The target is 5-formyltetrahydrofolate cyclo-ligase from Alphaproteobacteria, an enzyme of folate metabolism. The site is a helical stretch near its N-terminus, where small alanines lie among charged side chains, together with a neighboring patch from later in the chain.

Target sequence: MSPDDDKARVRSEARAARRAAFKAIGAASASAIAEHAMQSLGSVNGLVVAGYRASNSEVDVGLLMTALADAGATLALPVVTGANQPLIFRTWCDGDELVEGAYGIDEPCVGSLEVRPDIVLVPLLAFDAGGHRLGQGGGFYDRTLDQLRTQGNVTAVGIGFASQELDAIPHADHDQCLDAVVTEDAMIRFESINGGKT

The binder is a 118-residue nanobody with this starting sequence: QVQLVESGGGLVQAGGSLRLSCAASGSTSSIVFRGWYRQAPGKQRDFLAVIDTDGIADYADSVKGRFTISRDNAKNTAYLQMNSLKVEDTAVYYCAANRIGRGFKTYWGQGTQVTVSS

Backbone model:
């Protein structure tokens, strides 16, 4: 069985599990995740933090993003520029108007400034103890983290439910690892992995 | 503890249909999704389909359009409707139930043989 077939299977199982967790504990988890992240990230004053607009059964990071802004971070959201392109990020303040982008995801208006994030909050279907992450399969965050890490330091923080941790995530050499994940139980930091750049 | 019992296996001609059932008993309130898998001799167990408590299903590409997973929550039973069966579908079929926890805590049935003759 090829790695791509393994990923497709794990995605199907992981989507079902994430929907179940979202239904059972989604609202309570959002508050706990914000608390754990704020306790563990250190000072974010003057940093750019890219969040995301939760869709489907993704964890809602709205409370966390509000807390980050209150602590002095500049918020940003991703914008899709093309199917095989890294995401770009544009500034966004809580309450700013969003527009539906080409991939059905709410994005900041064109007048918002393009910025480079110091921290990227990453949605996921699954993760493992090695910092591997499974996404929906479009490869956007892998390409984006590869580009950002080539240009300088960035911290990738996965956001998920504790039940999304698996024993092993199928992965390839080009897949980008997370630096940490935050769940309703805790923030988990991963060892540095020499799969990106040094 | 959860116990799973498959039924509905047997011999069927290529092009035919079978419906598998998987009854769950025991501590079933924590089960968040049900799945079907199969294992042919000398091969690894293959994923076929999964269904969550809301009835949302996902399928392996190899069985999309031919197999349908469903569930009856009142009977604690999951089903696999298999149509347009091929000789390659010959395997032992297993149902699974998963509960919330770190990773997937999976309970397995004993398996039921499906044999598709040409």
């Amino acid at each position: 069985m090829s790695p791509d077939d393994d990923k497709a299977r794990v995605r199907s199982e992981a989507r079902a599990a994430r929907r179940a967790a979202f239904k059972a504990i989604g609202a309570a988890s959002a508050s706990a995740i914000a608390e754990h992240a704020m306790q563990s990230l250190g000072s974010v004053n003057g940093l750019v933090v890219a969040g995301y607009r939760a869709s489907n059964s993704e964890v809602d990071v709205g409370l966390l993003m509000t807390a980050l802004a209150d602590a002095g971070a500049t918020l940003a959201l991703p914008v899709v520029t093309g199917a095989n392109q890294p995401l770009i990020f544009r500034t966004w303040c809580d309450g700013d108007e969003l527009v539906e982008g080409a991939y059905g995801i709410d994005e900041p208006c064109v007048g918002s400034l393009e910025v480079r994030p110091d921290i990227v909050l990453v949605p996921l279907l699954a993760f493992d103890a090695g910092g591997h992450r499974l996404g929906q399969g479009g490869g956007f965050y892998d390409r984006t983290l590869d580009q950002l890490r080539t240009q300088g330091n960035v911290t990738a923080v996965g956001i998920g439910f504790a039940s999304q941790e698996l024993d092993a995530i199928p992965h390839a050499d080009h897949d980008q690892c997370l630096d940490a994940v935050v769940t309703e139980d805790a923030m988990i930091r991963f060892e540095s992995i020499n799969g990106g750049k040094t | 503890q959860v116990q799973l019992v498959e039924s509905g296996g047997g011999l069927v001609q290529a092009g035919g249909s079978l419906r598998l059932s998987c009854a769950a008993s025991g501590s079933t309130s924590s089960i968040v999704f049900r799945g079907w898998y199969r294992q042919a001799p000398g091969k690894q167990r293959d994923f076929l389909a999964v269904i969550d408590t809301d009835g949302i299903a996902d399928y392996a590409d190899s069985v999309k359009g031919r197999f349908t997973i469903s569930r009856d929550n009142a009977k604690n039973t999951a089903y696999l409707q298999m149509n347009s069966l091929k000789v390659e579908d010959t395997a032992v079929y297993y149902c699974a139930a998963n509960r919330i926890g770190r990773g997937f805590k999976t309970y397995w049935g004993q398996g039921t043989q499906v044999t598709v003759s040409s």

Residues are numbered sequentially along each chain, not by an antibody scheme. None of these binders has been made or tested; all structures and binding effects are computed.

The starting design is the first lead. Its CDR1 rests on the target's A16, A17 and A20, while CDR2 sets three aspartates against R15, R19 and K23. CDR3 reaches the target's E165 and L166, and the framework residues Y37 and F47 meet R9, S12 and E13.

## Variant 1: positions 58, 100 and 104

The mutations are D to E at position 58, I to L at position 100 and F to Y at position 104. The binder's D58 touches the target's S12 and forms a salt bridge with R15. I100 grazes A24, and F104 lies against E13, A14, A17 and L166.

When the three are modeled together, the complex is greatly destabilized, and the lead is unchanged. No reliable binding geometry emerges. Each change is conservative, and the contacts do not explain so large a loss.

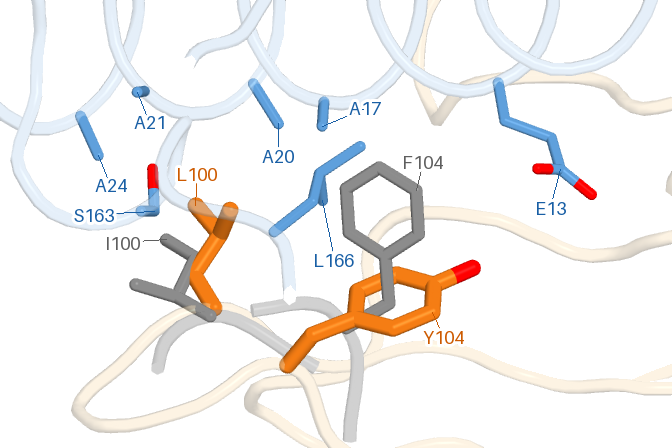
F to Y at position 104 and I to L at position 100, placed on the lead's pose near target A17, A24 and L166, with old side chains gray, new ones orange and target residues blue. Only one of the repeated predictions is pictured each time, with dashes for its possible hydrogen bonds; the text counts only contacts that most of the models share.

## Variant 2: positions 52 and 53

CDR2 receives D to Y at position 52 and T to W at position 53. D52 forms a salt bridge with the target's R19, while T53 only brushes K23.

Bearing these substitutions, the binder is predicted to bind much less strongly, and the pair is dropped. Its placement becomes uncertain. Losing the charge opposite R19 could be responsible, as could crowding by two large rings.

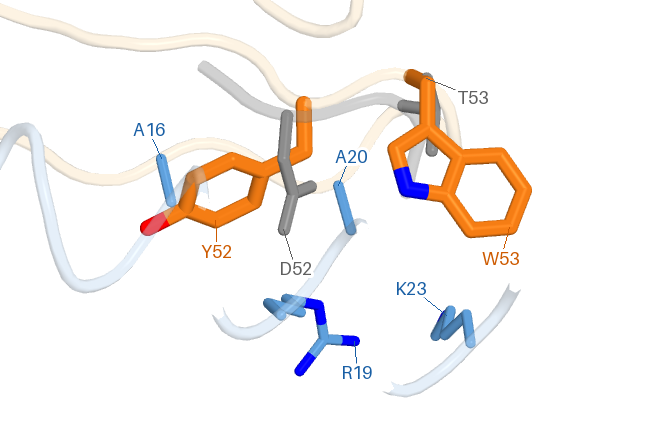
D to Y at position 52 and T to W at position 53, beside target A16, R19, A20 and K23.

## Variant 3: position 54

The single mutation is D to G at position 54. The CDR2 aspartate rests against the target's K23 and pairs with its positive charge.

The mutation is expected to impair binding severely, so D54 stays. The model finds no convincing pose. Glycine removes the carboxylate and makes the backbone more flexible, and the missing partner for K23 is a likely cause of the loss.

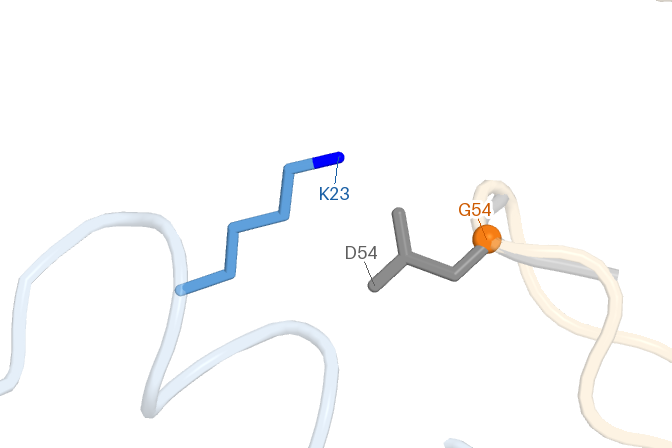
D to G at position 54, placed on the lead's pose beside target K23.

## Variant 4: position 59

This variant carries Y to N at position 59, a CDR2 site with no persistent contact with the target.

In the prediction it outperforms the starting design and becomes the current lead. N59 makes no lasting contact either, and the binder's F33 loses its contact with the target's A17. The contacts do not account for the gain, which may be an indirect effect on the loop.

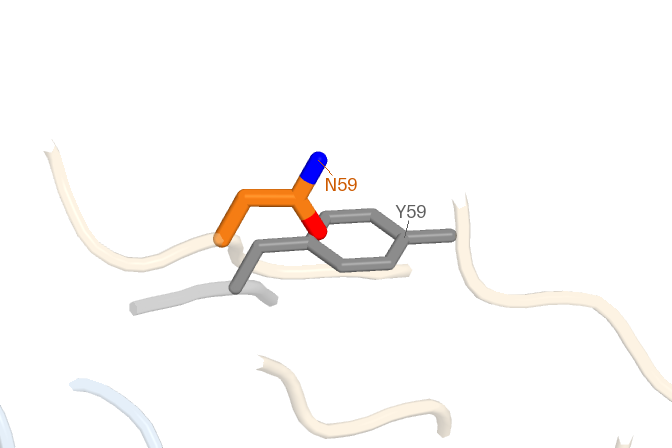
Y to N at position 59, with no target residue close enough to be drawn.

## Variant 5: positions 58, 98 and 100

The mutations are D to E at position 58, N to F at position 98 and I to L at position 100. D58 meets the target's S12 and R15, while neither N98 nor I100, both in CDR3, steadily touches the target in the current lead.

The computed outcome for target engagement is essentially no change, and the lead is kept. Yet the longer E58 hydrogen-bonds to the target's S12 and forms salt bridges with both R15 and R19. L100 settles against A17, A20, A21 and S163, F98 skims E13, and F33 regains A17. Additional contacts evidently need not mean a better design, perhaps because one mutation offsets another.

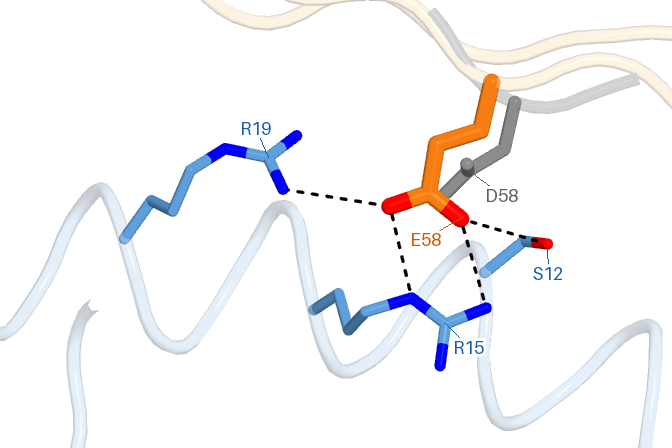
D to E at position 58, with target S12, R15 and R19.

## Variant 6: positions 33 and 102

Here F to Y at position 33 accompanies R to V at position 102. In the current lead, F33 of CDR1 lies on the target's E13 and A16, and R102 of CDR3 forms a salt bridge with E165.

With these mutations, predicted affinity falls sharply, and neither is kept. No dependable pose remains. Valine cannot pair with E165, and tyrosine brings a hydroxyl that may lack a partner against the helix; either could be costly.

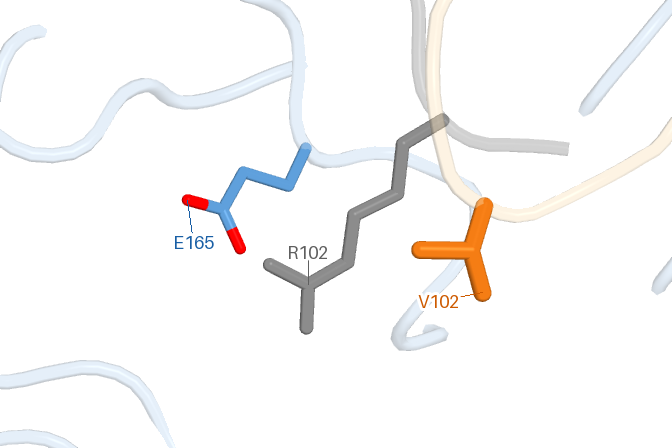
R to V at position 102, placed on the lead's pose beside target E165.

## Variant 7: positions 52, 53 and 104

The binder receives D to N at position 52, T to P at position 53 and F to G at position 104. D52 pairs with the target's R19, T53 lightly touches K23, and F104 covers E13, A14, A17 and L166.

When this set is modeled, the complex is strongly destabilized, so the lead stands. The binder has no well-defined position. The variant removes a charge, constrains the CDR2 backbone and deletes an aromatic ring, and these possible causes cannot be separated.

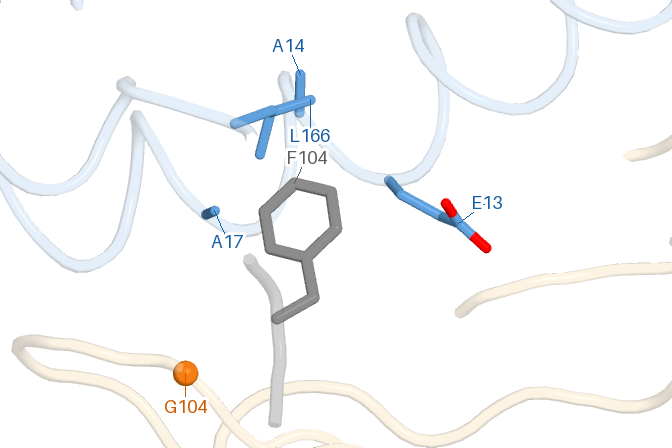
F to G at position 104, placed on the lead's pose near target E13, A14, A17 and L166.

## Variant 8: positions 33 and 54

The mutations are F to M at position 33 and D to K at position 54. F33 contacts the target's E13 and A16, and D54 is paired with K23.

Bearing both, the binder is expected to bind far more weakly and is set aside. It cannot be placed with confidence. A lysine facing the target's K23 would turn attraction into repulsion, consistent with variant 3, although exchanging a flat ring for flexible methionine may also matter.

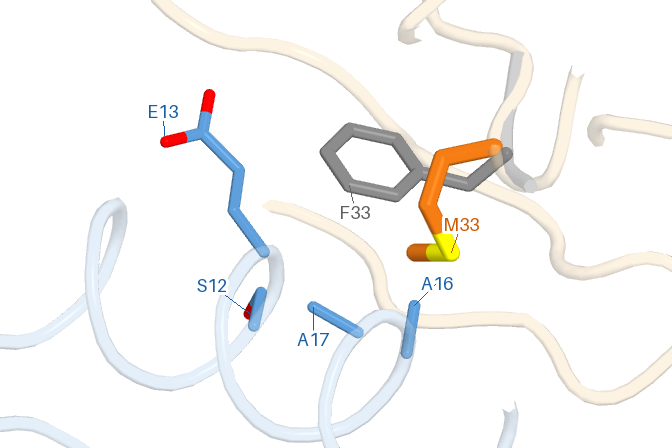
F to M at position 33, placed on the lead's pose near target S12, E13, A16 and A17.

## Variant 9: positions 59 and 104

N to Y at position 59 restores the starting residue and is combined with F to R at position 104. N59 has no regular target contact, whereas F104 sits on the target's E13, A14, A17 and L166.

The pair is predicted to impair binding greatly and is discarded. No trustworthy pose is found. The reversal gives up the gain of variant 4, but the starting design docks with Y59, so suspicion falls mainly on arginine, whose charge seems ill suited to the alanines and leucine.

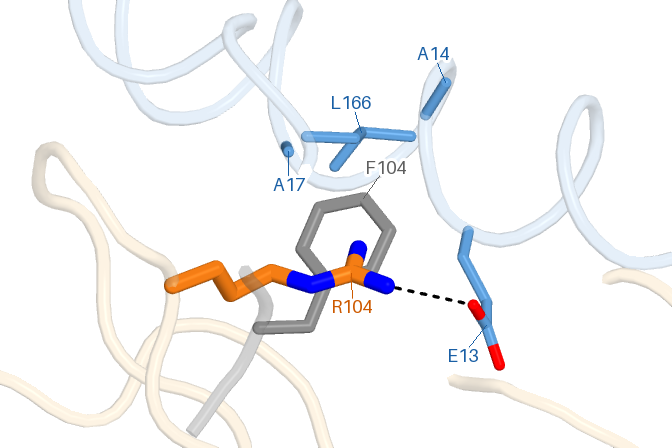
F to R at position 104, with target E13, A14, A17 and L166.

## Variant 10: positions 33, 52 and 102

This variant combines F to K at position 33, D to F at position 52 and R to H at position 102. F33 rests on the target's E13 and A16, while D52 and R102 form salt bridges with R19 and E165, respectively.

In the calculation it falls far short of the current lead, which is retained. Its pose is unresolved. Phenylalanine and mostly neutral histidine are unlikely to replace two ion pairs, and lysine puts a charge near the nonpolar A16.

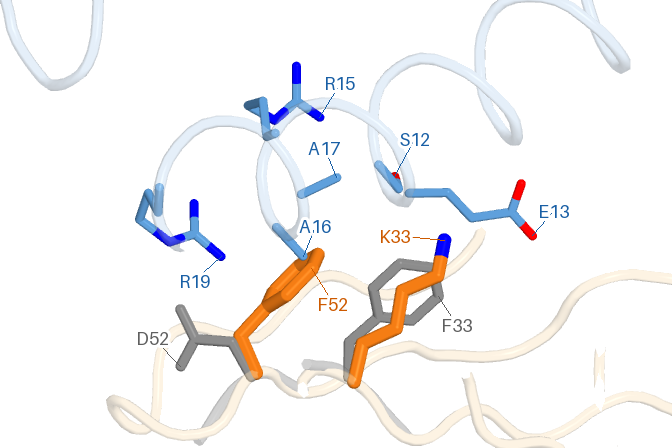
D to F at position 52 and F to K at position 33, placed on the lead's pose near target E13, A16 and R19.

## Variant 11: positions 32 and 100

The mutations are V to A at position 32 and I to L at position 100. V32 of CDR1 presses on the target's A20, and I100 makes no sustained contact.

The predicted outcome is a large improvement, and this variant becomes the current lead. A32 now only grazes the target's A20, while L100 lies across A17, A20, A21 and S163. F33 recovers A17, and F104 loses E13.

Alanines leave a low, nonpolar surface on a helix that leucine can cover well. However, L100 makes the same contacts in variant 5 without a net gain. The smaller A32 may let it seat better near A20, but neither mutation is tested alone, so the credit belongs to the pair.

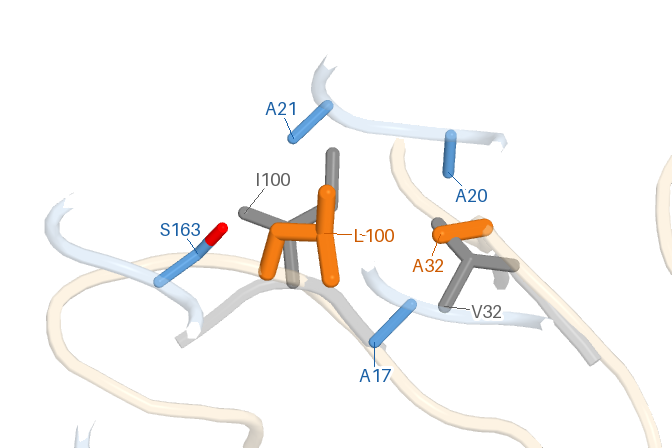
I to L at position 100 and V to A at position 32, with target A17, A20, A21 and S163.

## Variant 12: position 54

The only mutation is D to N at position 54, where the aspartate forms a salt bridge with the target's K23.

With it, the modeled affinity drops steeply, and D54 is retained. N54 still reaches K23, but through a neutral hydrogen bond. Because the two side chains are nearly identical in size and shape, the comparison suggests that the negative charge itself matters.

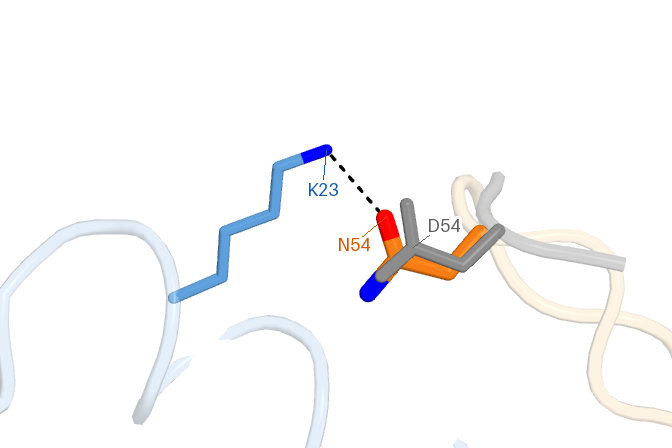
D to N at position 54, beside target K23.

## Variant 13: positions 33 and 58

The binder receives F to D at position 33 and D to A at position 58. F33 lies on the target's A16 and A17, and D58 touches S12 and pairs with R15.

When the two are modeled, the complex is severely destabilized, and both are rejected. No credible pose results. A carboxylate at position 33 would face alanines and the like-charged E13, while alanine at position 58 leaves R15 without its partner; both may contribute.

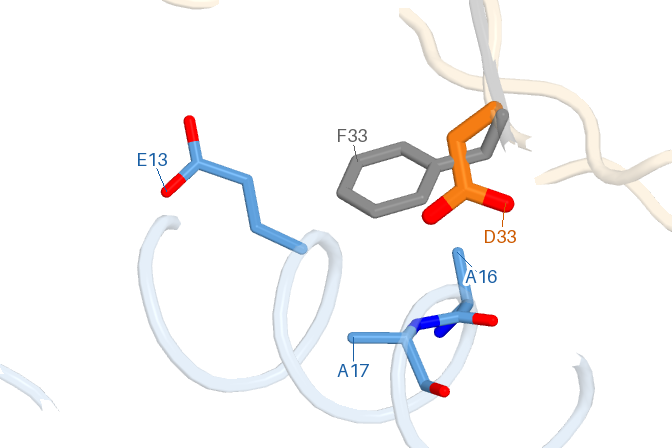
F to D at position 33, placed on the lead's pose near target E13, A16 and A17.

## Variant 14: positions 50, 52 and 104

The mutations are V to D at position 50, D to Y at position 52 and F to G at position 104. V50 of CDR2 touches the target's S12, D52 pairs with R19, and F104 rests on A17 and L166.

So substituted, the binder is predicted to bind much less strongly, and the lead holds. The docking is again uncertain. An acid at position 50 apparently cannot make up for the lost D52 and F104, and burying its charge may add a penalty.

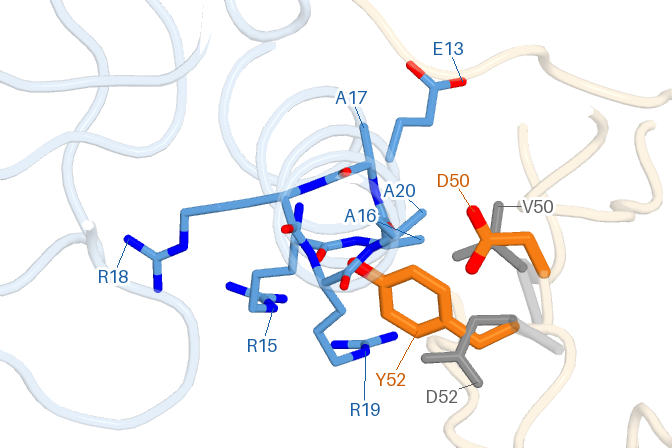
V to D at position 50 and D to Y at position 52, placed on the lead's pose near target R15, A16 and R19.

## Variant 15: positions 53, 58 and 104

This variant carries T to N at position 53, D to E at position 58 and F to Y at position 104. T53 has marginal contact with the target's K23, D58 meets S12 and R15, and F104 contacts A17 and L166.

The combination is predicted to improve binding, and it becomes the current lead. E58 keeps the salt bridge to the target's R15, lies against that residue and adds a hydrogen bond to S12. Y104 preserves the ring contacts with A17 and L166, and N53 has no stable contact.

The reach of glutamate is a plausible benefit, but it is not isolated. E58, L100 and Y104 all appear in variant 1 as well, so their value seems to depend on the background, which now includes A32, N53 and N59.

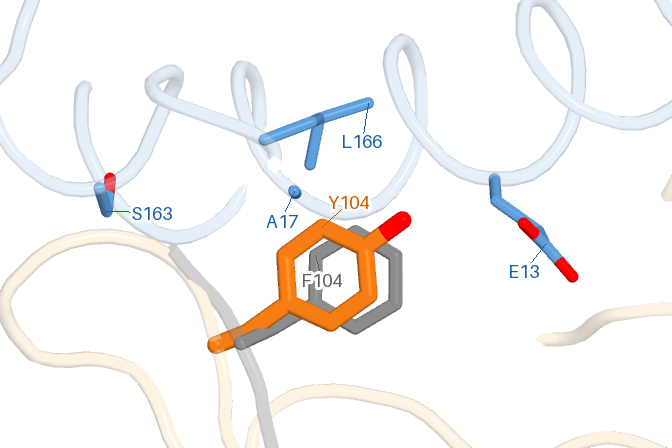
F to Y at position 104, with target E13, A17, S163 and L166.

## Variant 16: positions 33, 54 and 104

The mutations are F to W at position 33, D to T at position 54 and Y to W at position 104. F33 covers the target's E13, A16 and A17, D54 pairs with K23, and Y104 lies on A17 and L166.

The variant is computed to underperform the current lead and is not adopted. W33 keeps the same partners, and W104 adds the target's E13 and A14 and a hydrogen bond to the S163 backbone. D52 gains packing against A16 and R19, and N53 against A20. However, T54 touches K23 without a salt bridge, L100 leaves A17, and the binder's G101 and G103 lose backbone hydrogen bonds to S163 and A162. The missing charge and a CDR3 shifted by larger rings may outweigh the additions.

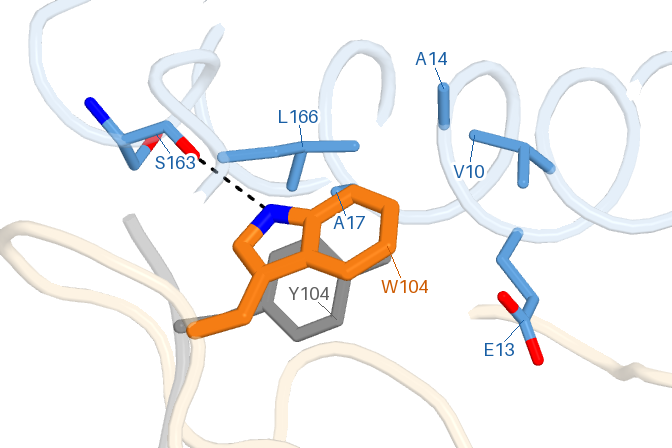
Y to W at position 104, with target E13, A14, A17, S163 and L166.

## What the target favors

The best design is variant 15, with a confidently modeled interface and predicted binding far better than at the start. It carries A32, N53, E58, N59, L100 and Y104.

Final sequence: QVQLVESGGGLVQAGGSLRLSCAASGSTSSIAFRGWYRQAPGKQRDFLAVIDNDGIAENADSVKGRFTISRDNAKNTAYLQMNSLKVEDTAVYYCAANRLGRGYKTYWGQGTQVTVSS

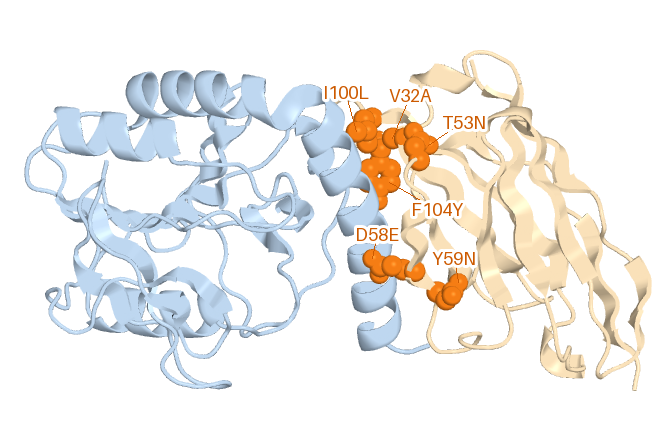
The final complex, with the target pale blue, the binder pale orange and side chains that differ from the start as orange spheres.

The predictions favor acidic CDR2 side chains along the target's basic residues: D52 for R19, D54 for K23, and E58 or D58 for R15. The evidence is clearest at position 54, where even asparagine is a poor substitute. In CDR3, R102 supplies the opposite charge for the target's E165.

The target's alanine-rich face is best matched by F33, by L100 together with a small A32, and by tyrosine or phenylalanine at position 104, which also reaches L166. The binder's G101 and G103 hold the target backbone at S163 and A162. Y37, F47, V50 and I56 complete the interface along the helix, and asparagine is preferred to tyrosine at position 59 despite making no steady contact.

The models disfavor neutralizing or reversing the paired charges, placing charged residues at positions 33 or 104, and removing the ring at 104, although most of this evidence comes from combined mutations. They also give no reason to add bulk for the sake of extra contacts when a salt bridge or the CDR3 backbone bonds are lost in exchange.